Side chains for a minibinder against a four-helix bundle

The target is a four-helix bundle protein from Flavobacteriaceae, possibly a single domain of it. Its site spans the start of the chain, a middle loop and the final helix.

Target sequence: MADFKTELKERMFQFAVDCGKLCNQFLEQRKYYTYCNQLIRSSASVGANYRAACRTKSDKDFINKLKIVEEEADESMYWIKILMAFTDEESENLKRLHTEANELLSITIASITTMRKRIDNK

Starting binder, 64 residues: MTKEEFAAALREYVESNGYPEKVFRRVKNPEVLSELYDAYENFPNLSFKTLLMAVLARDDYDDD

Co-folded model of the target and the binder:
């Protein structure tokens, strides 16, 4: 059976793991400390809040939780962009994770837009 | 691409990639197809797989 919810949960989990592993490359240097800790937090929050959204009972609550997912995915993109501006190290991995954050953001916005239209049509 | 072209390409994608019949029935539903096409127009770089995730994840059921 297709289980798009489970597949998306796993994709968001892997995103957080990849961001954490990337940040381990940089955390020994003080100049990256704040940006890495912010990225670790925001990237983990994407999947955590999506899991919370999946447990909601109403479509309005689902949208509200997805708005948090959107904010955390967008914030993750920003921290990755900052890291890309500071260093050429791990540039291929930074670019890949920036692209993945943008895709997760796009998925989240598309889901919100779809659900808003469904509510408005009731 | 036009909505008709999108529908044909999406149907071919679903048929070719081993999705369950319930997914095939969902993409044939005119209301669902319109939702998928709207998402495609807003995010034309998303793959068909990603569009299906974005639109159908809330509706996942095992017993169709």
């Amino acid at each position: 059976m297709a289980d798009f919810k489970t597949e998306l949960k796993e994709r968001m989990f892997q995103f957080a793991v990849d961001c954490g592993k990337l940040c381990n490359q940089f955390l020994e240097q003080r100049k990256y400390y704040t940006y890495c800790n912010q990225l670790i937090r925001s990237s983990a929050s994407v999947g955590a809040n999506y899991r919370a959204a999946c447990r909601t009972k109403s479509d309005k609550d689902f949208i509200n939780k997805l708005k948090i997912v959107e904010e955390e995915a967008d914030e993750s993109m920003y921290w990755i962009k900052i890291l890309m501006a500071f260093t050429d190290e791990e540039s291929e991995n930074l670019k890949r994770l920036h692209t993945e954050a943008n895709e997760l953001l796009s998925i989240t916005i598309a889901s919100i837009t779809t659900m808003r239209k469904r509510i408005d049509n009731k | 691409m036009t909505k008709e072209e999108f529908a044909a390409a999406l149907r071919e994608y679903v048929e070719s990639n081993g999705y369950p019949e319930k997914v095939f029935r969902r993409v044939k539903n005119p209301e669902v197809l319109s939702e998928l096409y709207d998402a495609y127009e807003n995010f034309p770089n998303l793959s068909f797989k990603t569009l299906l995730m974005a639109v159908l994840a809330r509706d996942d059921y095992d017993d169709d």

All structures and binding outcomes here are computational estimates, and none has been measured. Each mutant is made from and compared with the template, meaning the best design so far. Substitutions are always in the binder.

What happens with phenylalanine in place of Met53 and serine in place of Ala57?

Prediction: The mutant ranks better and becomes the template. Both positions lie in the binder's fourth helix. Methionine touched target Phe4 and Glu7; the ring also reaches Leu8 and Ile107, plausibly burying more nonpolar surface. Serine rests against target Phe4, as alanine did.

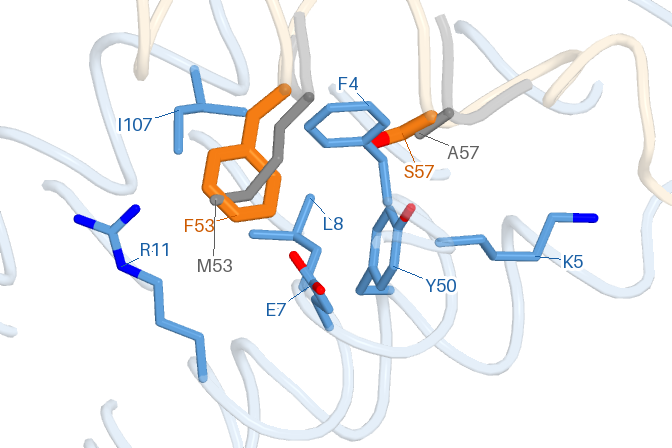
Phe53 and Ser57 near target Phe4, Leu8 and Ile107, with old side chains gray, new ones orange and target residues blue. The close-ups each come from a single predicted structure, whose polar contacts are dashed; the text goes by what most predictions agree on, which may be fewer bonds.

What follows from glutamine in place of Glu35, isoleucine in place of Ala54, asparagine in place of Leu56 and proline in place of Ser57?

Prediction: It ranks far worse. The binder shifts, Gln35 loses the salt bridge to target Arg118, and positions 56 and 57 leave target Phe4. Ile54 hydrogen-bonds through its backbone to target Thr114 instead of Ser111. Proline may also distort the helix.

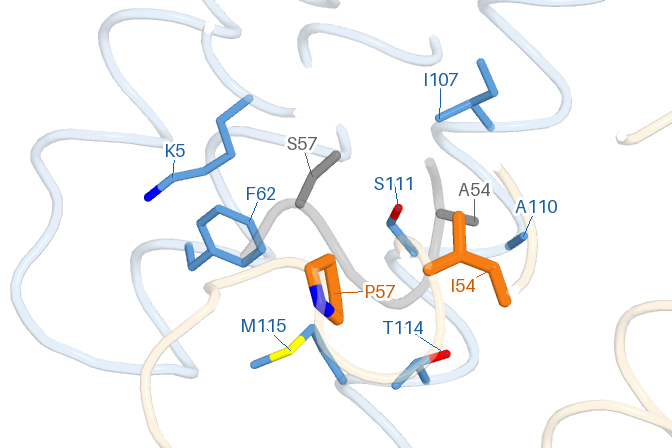
Pro57 and Ile54 with target Phe62, Ala110, Ser111 and Thr114.

How do threonine in place of Val23, phenylalanine in place of Leu46 and valine in place of Thr50 fare?

Prediction: They are predicted to improve binding and are carried forward. Loop residue Leu46 only grazed target Ser106 and Ala110, whereas phenylalanine lies against both. Val50 gives up a hydrogen bond to target Glu103 but still covers Ser106 and Ile107, and Thr23 stays on target Phe4. Fuller nonpolar packing may outweigh the lost bond.

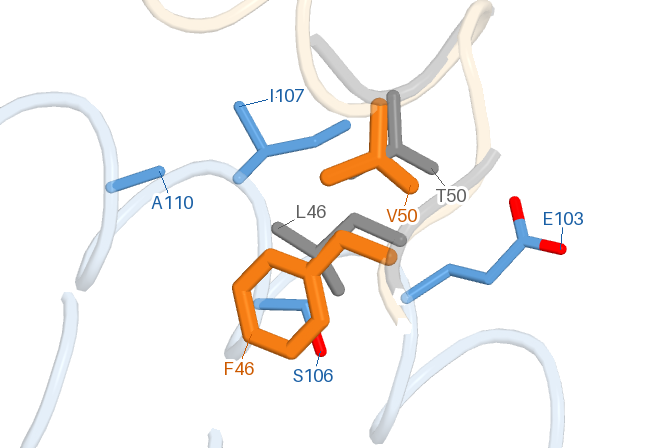
Val50 and Phe46 with target Glu103, Ser106, Ile107 and Ala110.

What about aspartate in place of Glu35, serine in place of Lys49 and proline in place of Arg58?

Prediction: This mutant ranks far worse. The shorter Asp35 pairs with target Lys117 instead of Arg118. Ser49 escapes the like charge of target Arg11 but makes no lasting contact. Pro58 loses target Met115 and the salt bridge to target Asp59, and probably strains its helix.

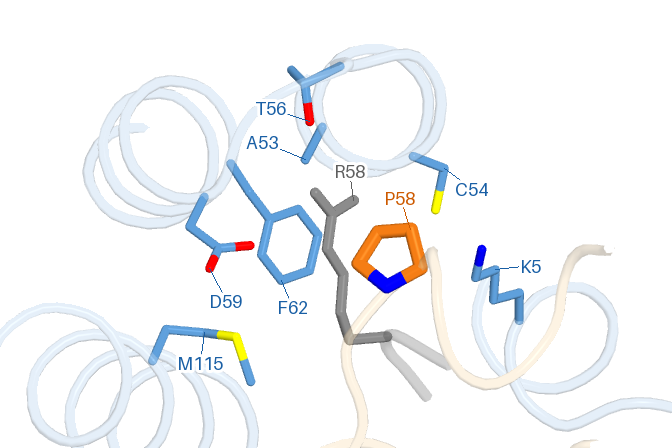
Pro58 with target Lys5, Asp59, Phe62 and Met115.

What is the effect of threonine in place of Val50, methionine in place of Phe53 and alanine in place of Ser57?

Prediction: These reversions are expected to impair binding greatly. Met53 keeps target Glu7 and Leu8 but lets go of Phe4, Arg11 and Ile107. Thr50 loses target Ser106, while Ala57 still touches Phe4. Thinner packing at 50 and 53 is the likely cause.

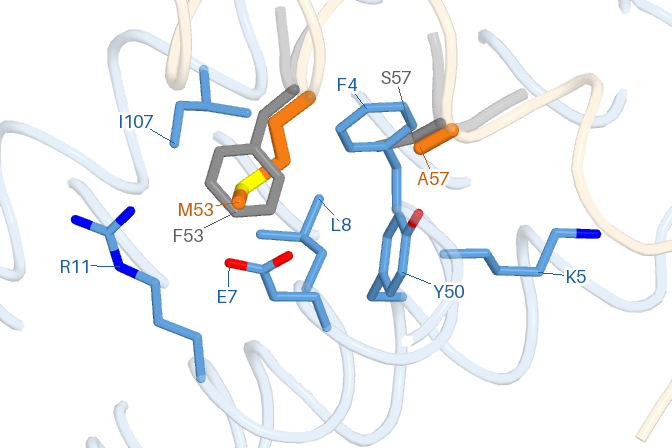
Met53 and Ala57 with target Phe4, Glu7, Leu8 and Ile107.

How does the binder respond to leucine in place of Phe43, tryptophan in place of Phe46 and lysine in place of Leu56?

Prediction: It ranks far worse, with no reliable binding arrangement. The template's two loop rings covered target Ser106, Ile109, Ala110 and Thr113, and Leu56 touched target Phe4. Resizing the rings or bringing charge to Phe4 could each be responsible.

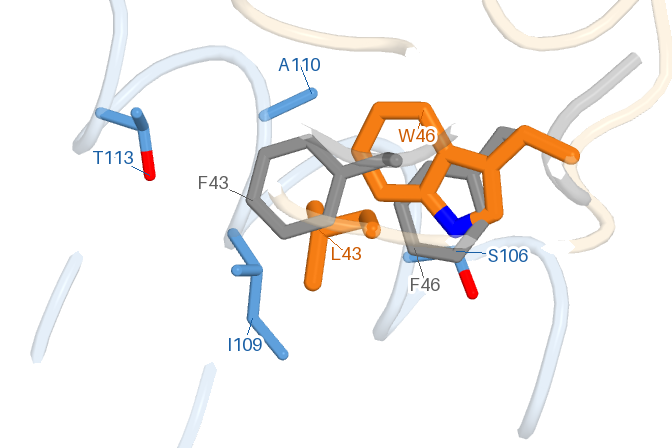
Leu43 and Trp46 with target Ser106, Ile109, Ala110 and Thr113.

What comes of tyrosine in place of Phe46, alanine in place of Ser57 and glutamate in place of Asp62?

Prediction: The ranking is about the same, and the template stays. Tyr46 preserves the ring's contacts with target Ser106 and Ala110, Ala57 stays on target Phe4, and position 62 remains peripheral. Serine's hydroxyl seems dispensable, which points to Phe53 as the source of the first gain.

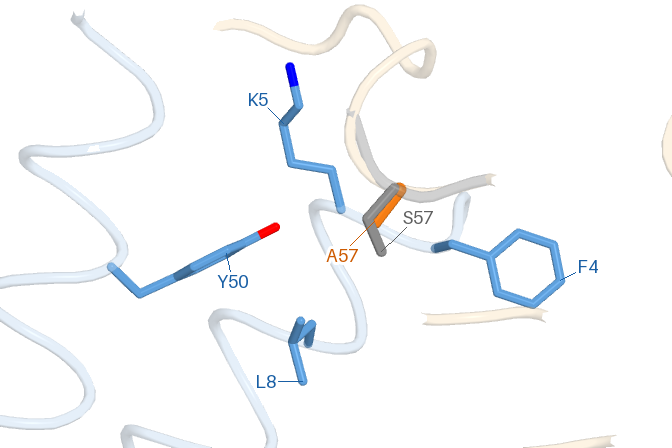
Ala57 with target Phe4, Lys5, Leu8 and Tyr50.

What if the binder has methionine in place of Phe43 and leucine in place of Phe53?

Prediction: The mutant ranks far worse. Met43 keeps target Ala110 but loses Ile109 and Thr113. Leu53 retains most of the ring's partners, though not target Arg11. Hydrophobicity alone appears insufficient at one or both positions, where flat rings may fit more closely.

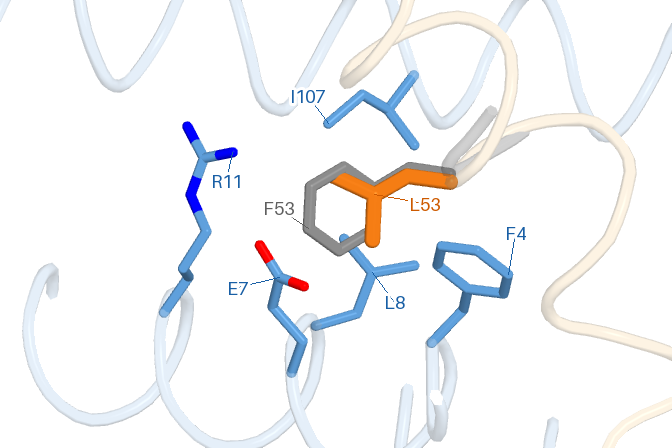
Leu53 with target Phe4, Leu8, Arg11 and Ile107.

What results from histidine in place of Leu52, lysine in place of Arg58, glutamate in place of Asp59 and phenylalanine in place of Tyr61?

Prediction: Modelled binding is greatly impaired. The binder moves, and its Phe43 slips off target Ile109 and Thr113. Lys58 loses the salt bridge to target Asp59, while binder Glu59 approaches that same acid instead of pairing with target Arg118. His52 keeps target Phe4, and Phe61 gains Lys5, Cys54 and Phe62, apparently without compensating.

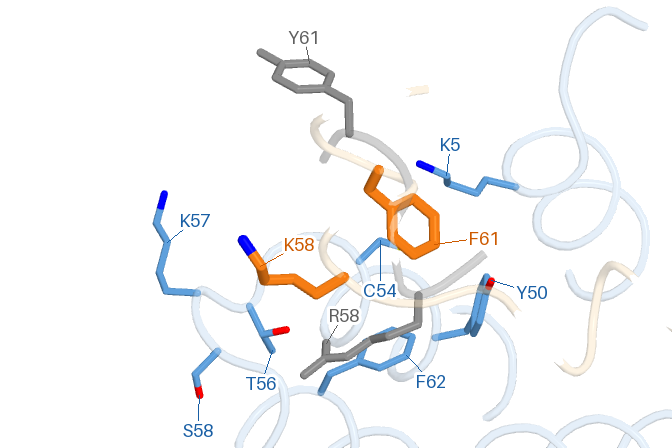
Lys58 and Phe61 with target Cys54, Thr56 and Phe62, the old binder laid onto the new pose.

How does the design do with arginine in place of Lys22, leucine in place of Tyr61 and asparagine in place of Asp62?

Prediction: It ranks about level and is not kept. All three original residues merely brushed the target. Arg22 still does, and the other two make no lasting contact, so there was probably little to lose.

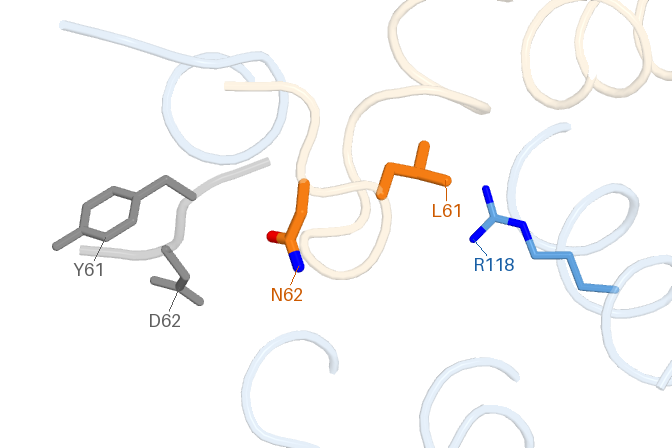
Asn62 and Leu61 with target Arg118, the old binder laid onto the new pose.

What do tryptophan in place of Val50 and methionine in place of Leu56 do?

Prediction: Together they rank far worse. Met56 retains target Phe4. Trp50 keeps target Ile107 but trades Ser106 for Glu103, and binder Phe43 loses target Thr113. The large ring may crowd a spot suited to a compact side chain.

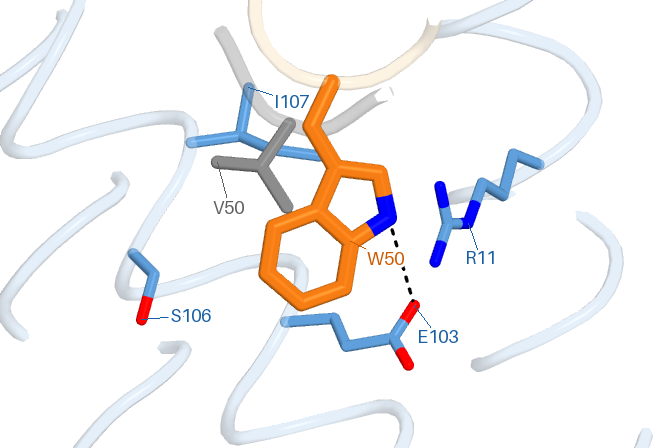
Trp50 with target Arg11, Glu103, Ser106 and Ile107.

What is expected from aspartate in place of Thr23, leucine in place of Asp38, tyrosine in place of Leu56 and glutamine in place of Asp64?

Prediction: The mutant ranks far worse and has no dependable placement. Thr23 and Leu56 both touched target Phe4, while Asp38 and Asp64 had little or no contact. Added charge or bulk around that nonpolar ring is a plausible cause.

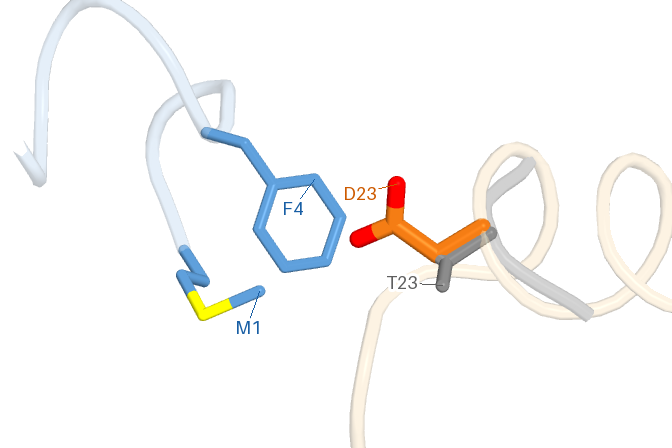
Asp23 with target Met1 and Phe4, the mutant laid onto the template's pose.

How do methionine in place of Tyr19, histidine in place of Arg26 and phenylalanine in place of Glu35 compare?

Prediction: A large drop in predicted binding follows. Tyr19 lay against target Met1 and Phe4, but methionine only skims Phe4, and His26 makes no lasting contact. Phe35 touches target Thr114, Lys117 and Arg118 yet cannot form a salt bridge. Binder Asp59 also loses its bridge to Arg118, so that charge is probably left poorly matched.

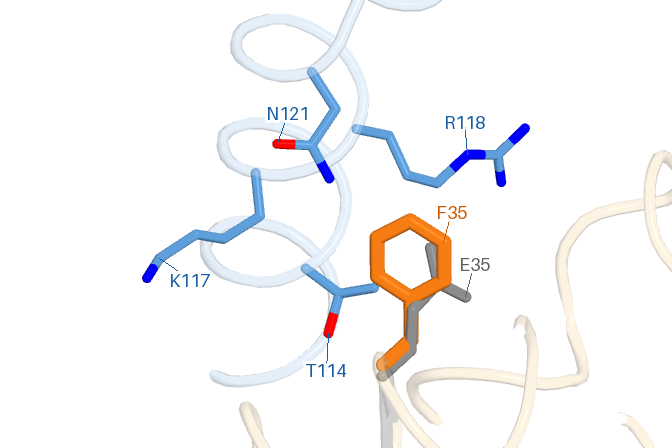
Phe35 with target Thr114, Lys117 and Arg118.

What happens with lysine in place of Leu52, aspartate in place of Val55 and glutamine in place of Asp62?

Prediction: The design ranks far worse, and its position on the target is uncertain. Leu52 touched target Phe4, and Val55's backbone hydrogen-bonded to target Arg118. Since position 62 has tolerated change, charging those two nonpolar helix positions is the likelier problem.

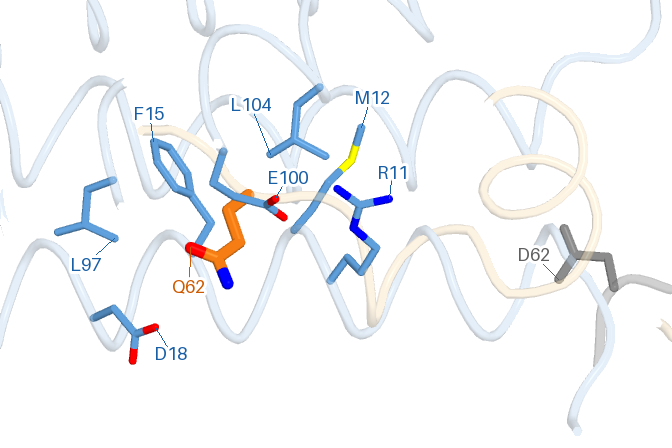
Gln62 with target Arg11, Met12 and Phe15, the mutant laid onto the template's pose.

What about leucine in place of Phe43, tyrosine in place of Phe53 and valine in place of Ala54?

Prediction: This combination ranks far worse, yielding no trustworthy complex. Leucine removes the ring from target Ile109 and Thr113, and tyrosine adds a hydroxyl near target Leu8 and Ile107. Valine may crowd the close approach of Ala54 to target Ala110 and Ser111. Their shares cannot be separated.

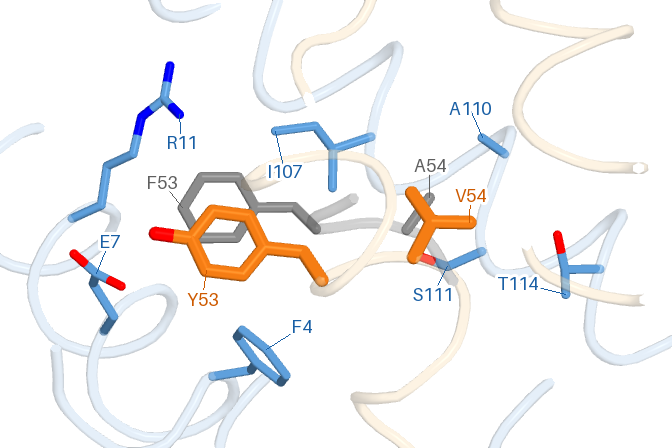
Tyr53 and Val54 with target Phe4, Ile107, Ala110 and Ser111.

What follows from glutamine in place of Asp38, glycine in place of Phe53, valine in place of Leu56 and glutamate in place of Asp59?

Prediction: It ranks far worse, with no convincing fit. Glycine removes the ring spanning target Phe4 and Ile107 and may loosen the helix. The other substitutions shorten a partner of target Phe4, lengthen the acid paired with Arg118 and neutralize a marginal contact with Lys117.

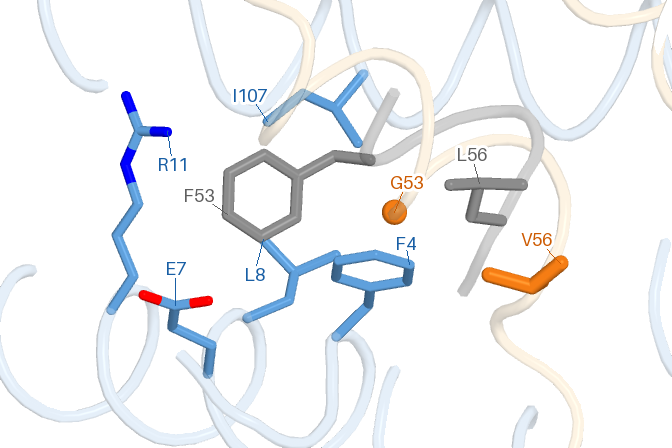
Gly53 and Val56 with target Phe4, Leu8 and Ile107.

What is the effect of asparagine in place of Arg58 and glutamate in place of Asp64?

Prediction: The ranking is essentially unchanged, so the template stays. Asn58 gives up target Asp59 and Phe62, keeps Met115 and hydrogen-bonds to Ser111. Position 64 still has no lasting contact. Arginine's salt bridge therefore looks replaceable.

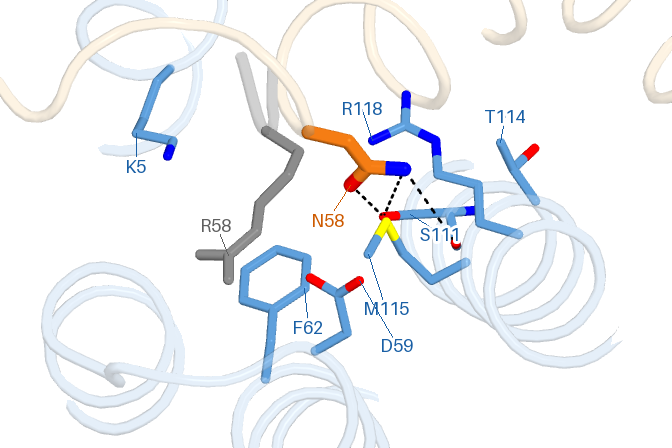
Asn58 with target Asp59, Phe62, Ser111 and Met115.

How do arginine in place of Glu12, valine in place of Arg58, alanine in place of Asp62 and asparagine in place of Asp63 fare?

Prediction: The mutant ranks better and is kept. Val58 exchanges the salt bridge to target Asp59 for packing against Ser111, Thr114, Met115 and Arg118. Binder Tyr61 now rests on target Cys54, and Ala54 regains target Ile107. The other substituted positions have little or no contact, so valine is the likeliest contributor, though it is not tested alone.

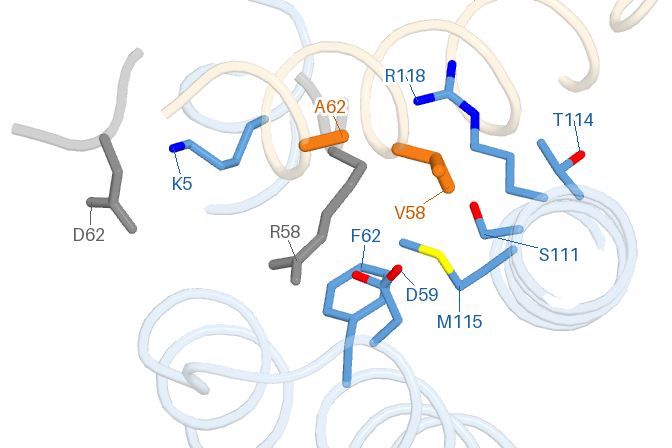
Val58 and Ala62 with target Ser111, Thr114, Met115 and Arg118.

This last mutant is the best overall, ranking far better than the start, with a confidently modelled interface.

Final binder: MTKEEFAAALRRYVESNGYPEKTFRRVKNPEVLSELYDAYENFPNFSFKVLLFAVLSVDDYAND

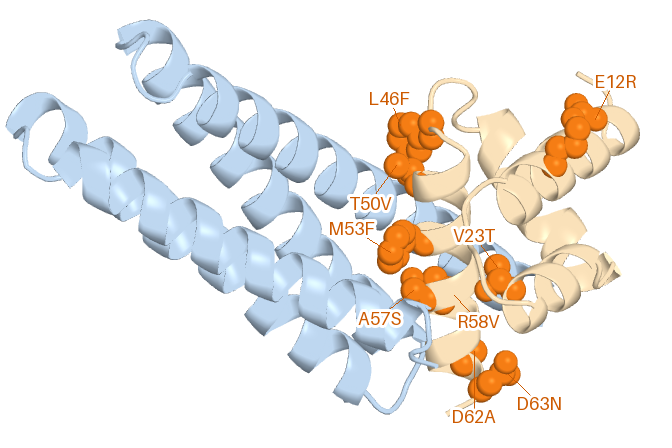
The final complex, with the target pale blue, the binder pale orange and side chains that differ from the start as orange spheres.

For this target, the predictions favor enclosing its Phe4 with uncharged side chains: binder Tyr19, Thr23, Leu52, Leu56 and a small residue at 57, with Phe53 reaching across to target Leu8 and Ile107. Along the target's final helix, they favor phenylalanine at binder position 43, phenylalanine or tyrosine at 46, and compact Val50, Ala54 and Val58. Binder Glu35 and Asp59 supply the acids for target Arg118. In the final model, binder Tyr61 covers target Cys54, Phe62 and Met115 and hydrogen-bonds to the middle loop.

The predictions disfavor replacing phenylalanine at 43 or 53, adding bulk at 50 or 54, placing charge against target Phe4, putting proline in the fourth helix and losing the salt bridges to target Arg118. Because every mutant combines substitutions, these single-position preferences remain inferences.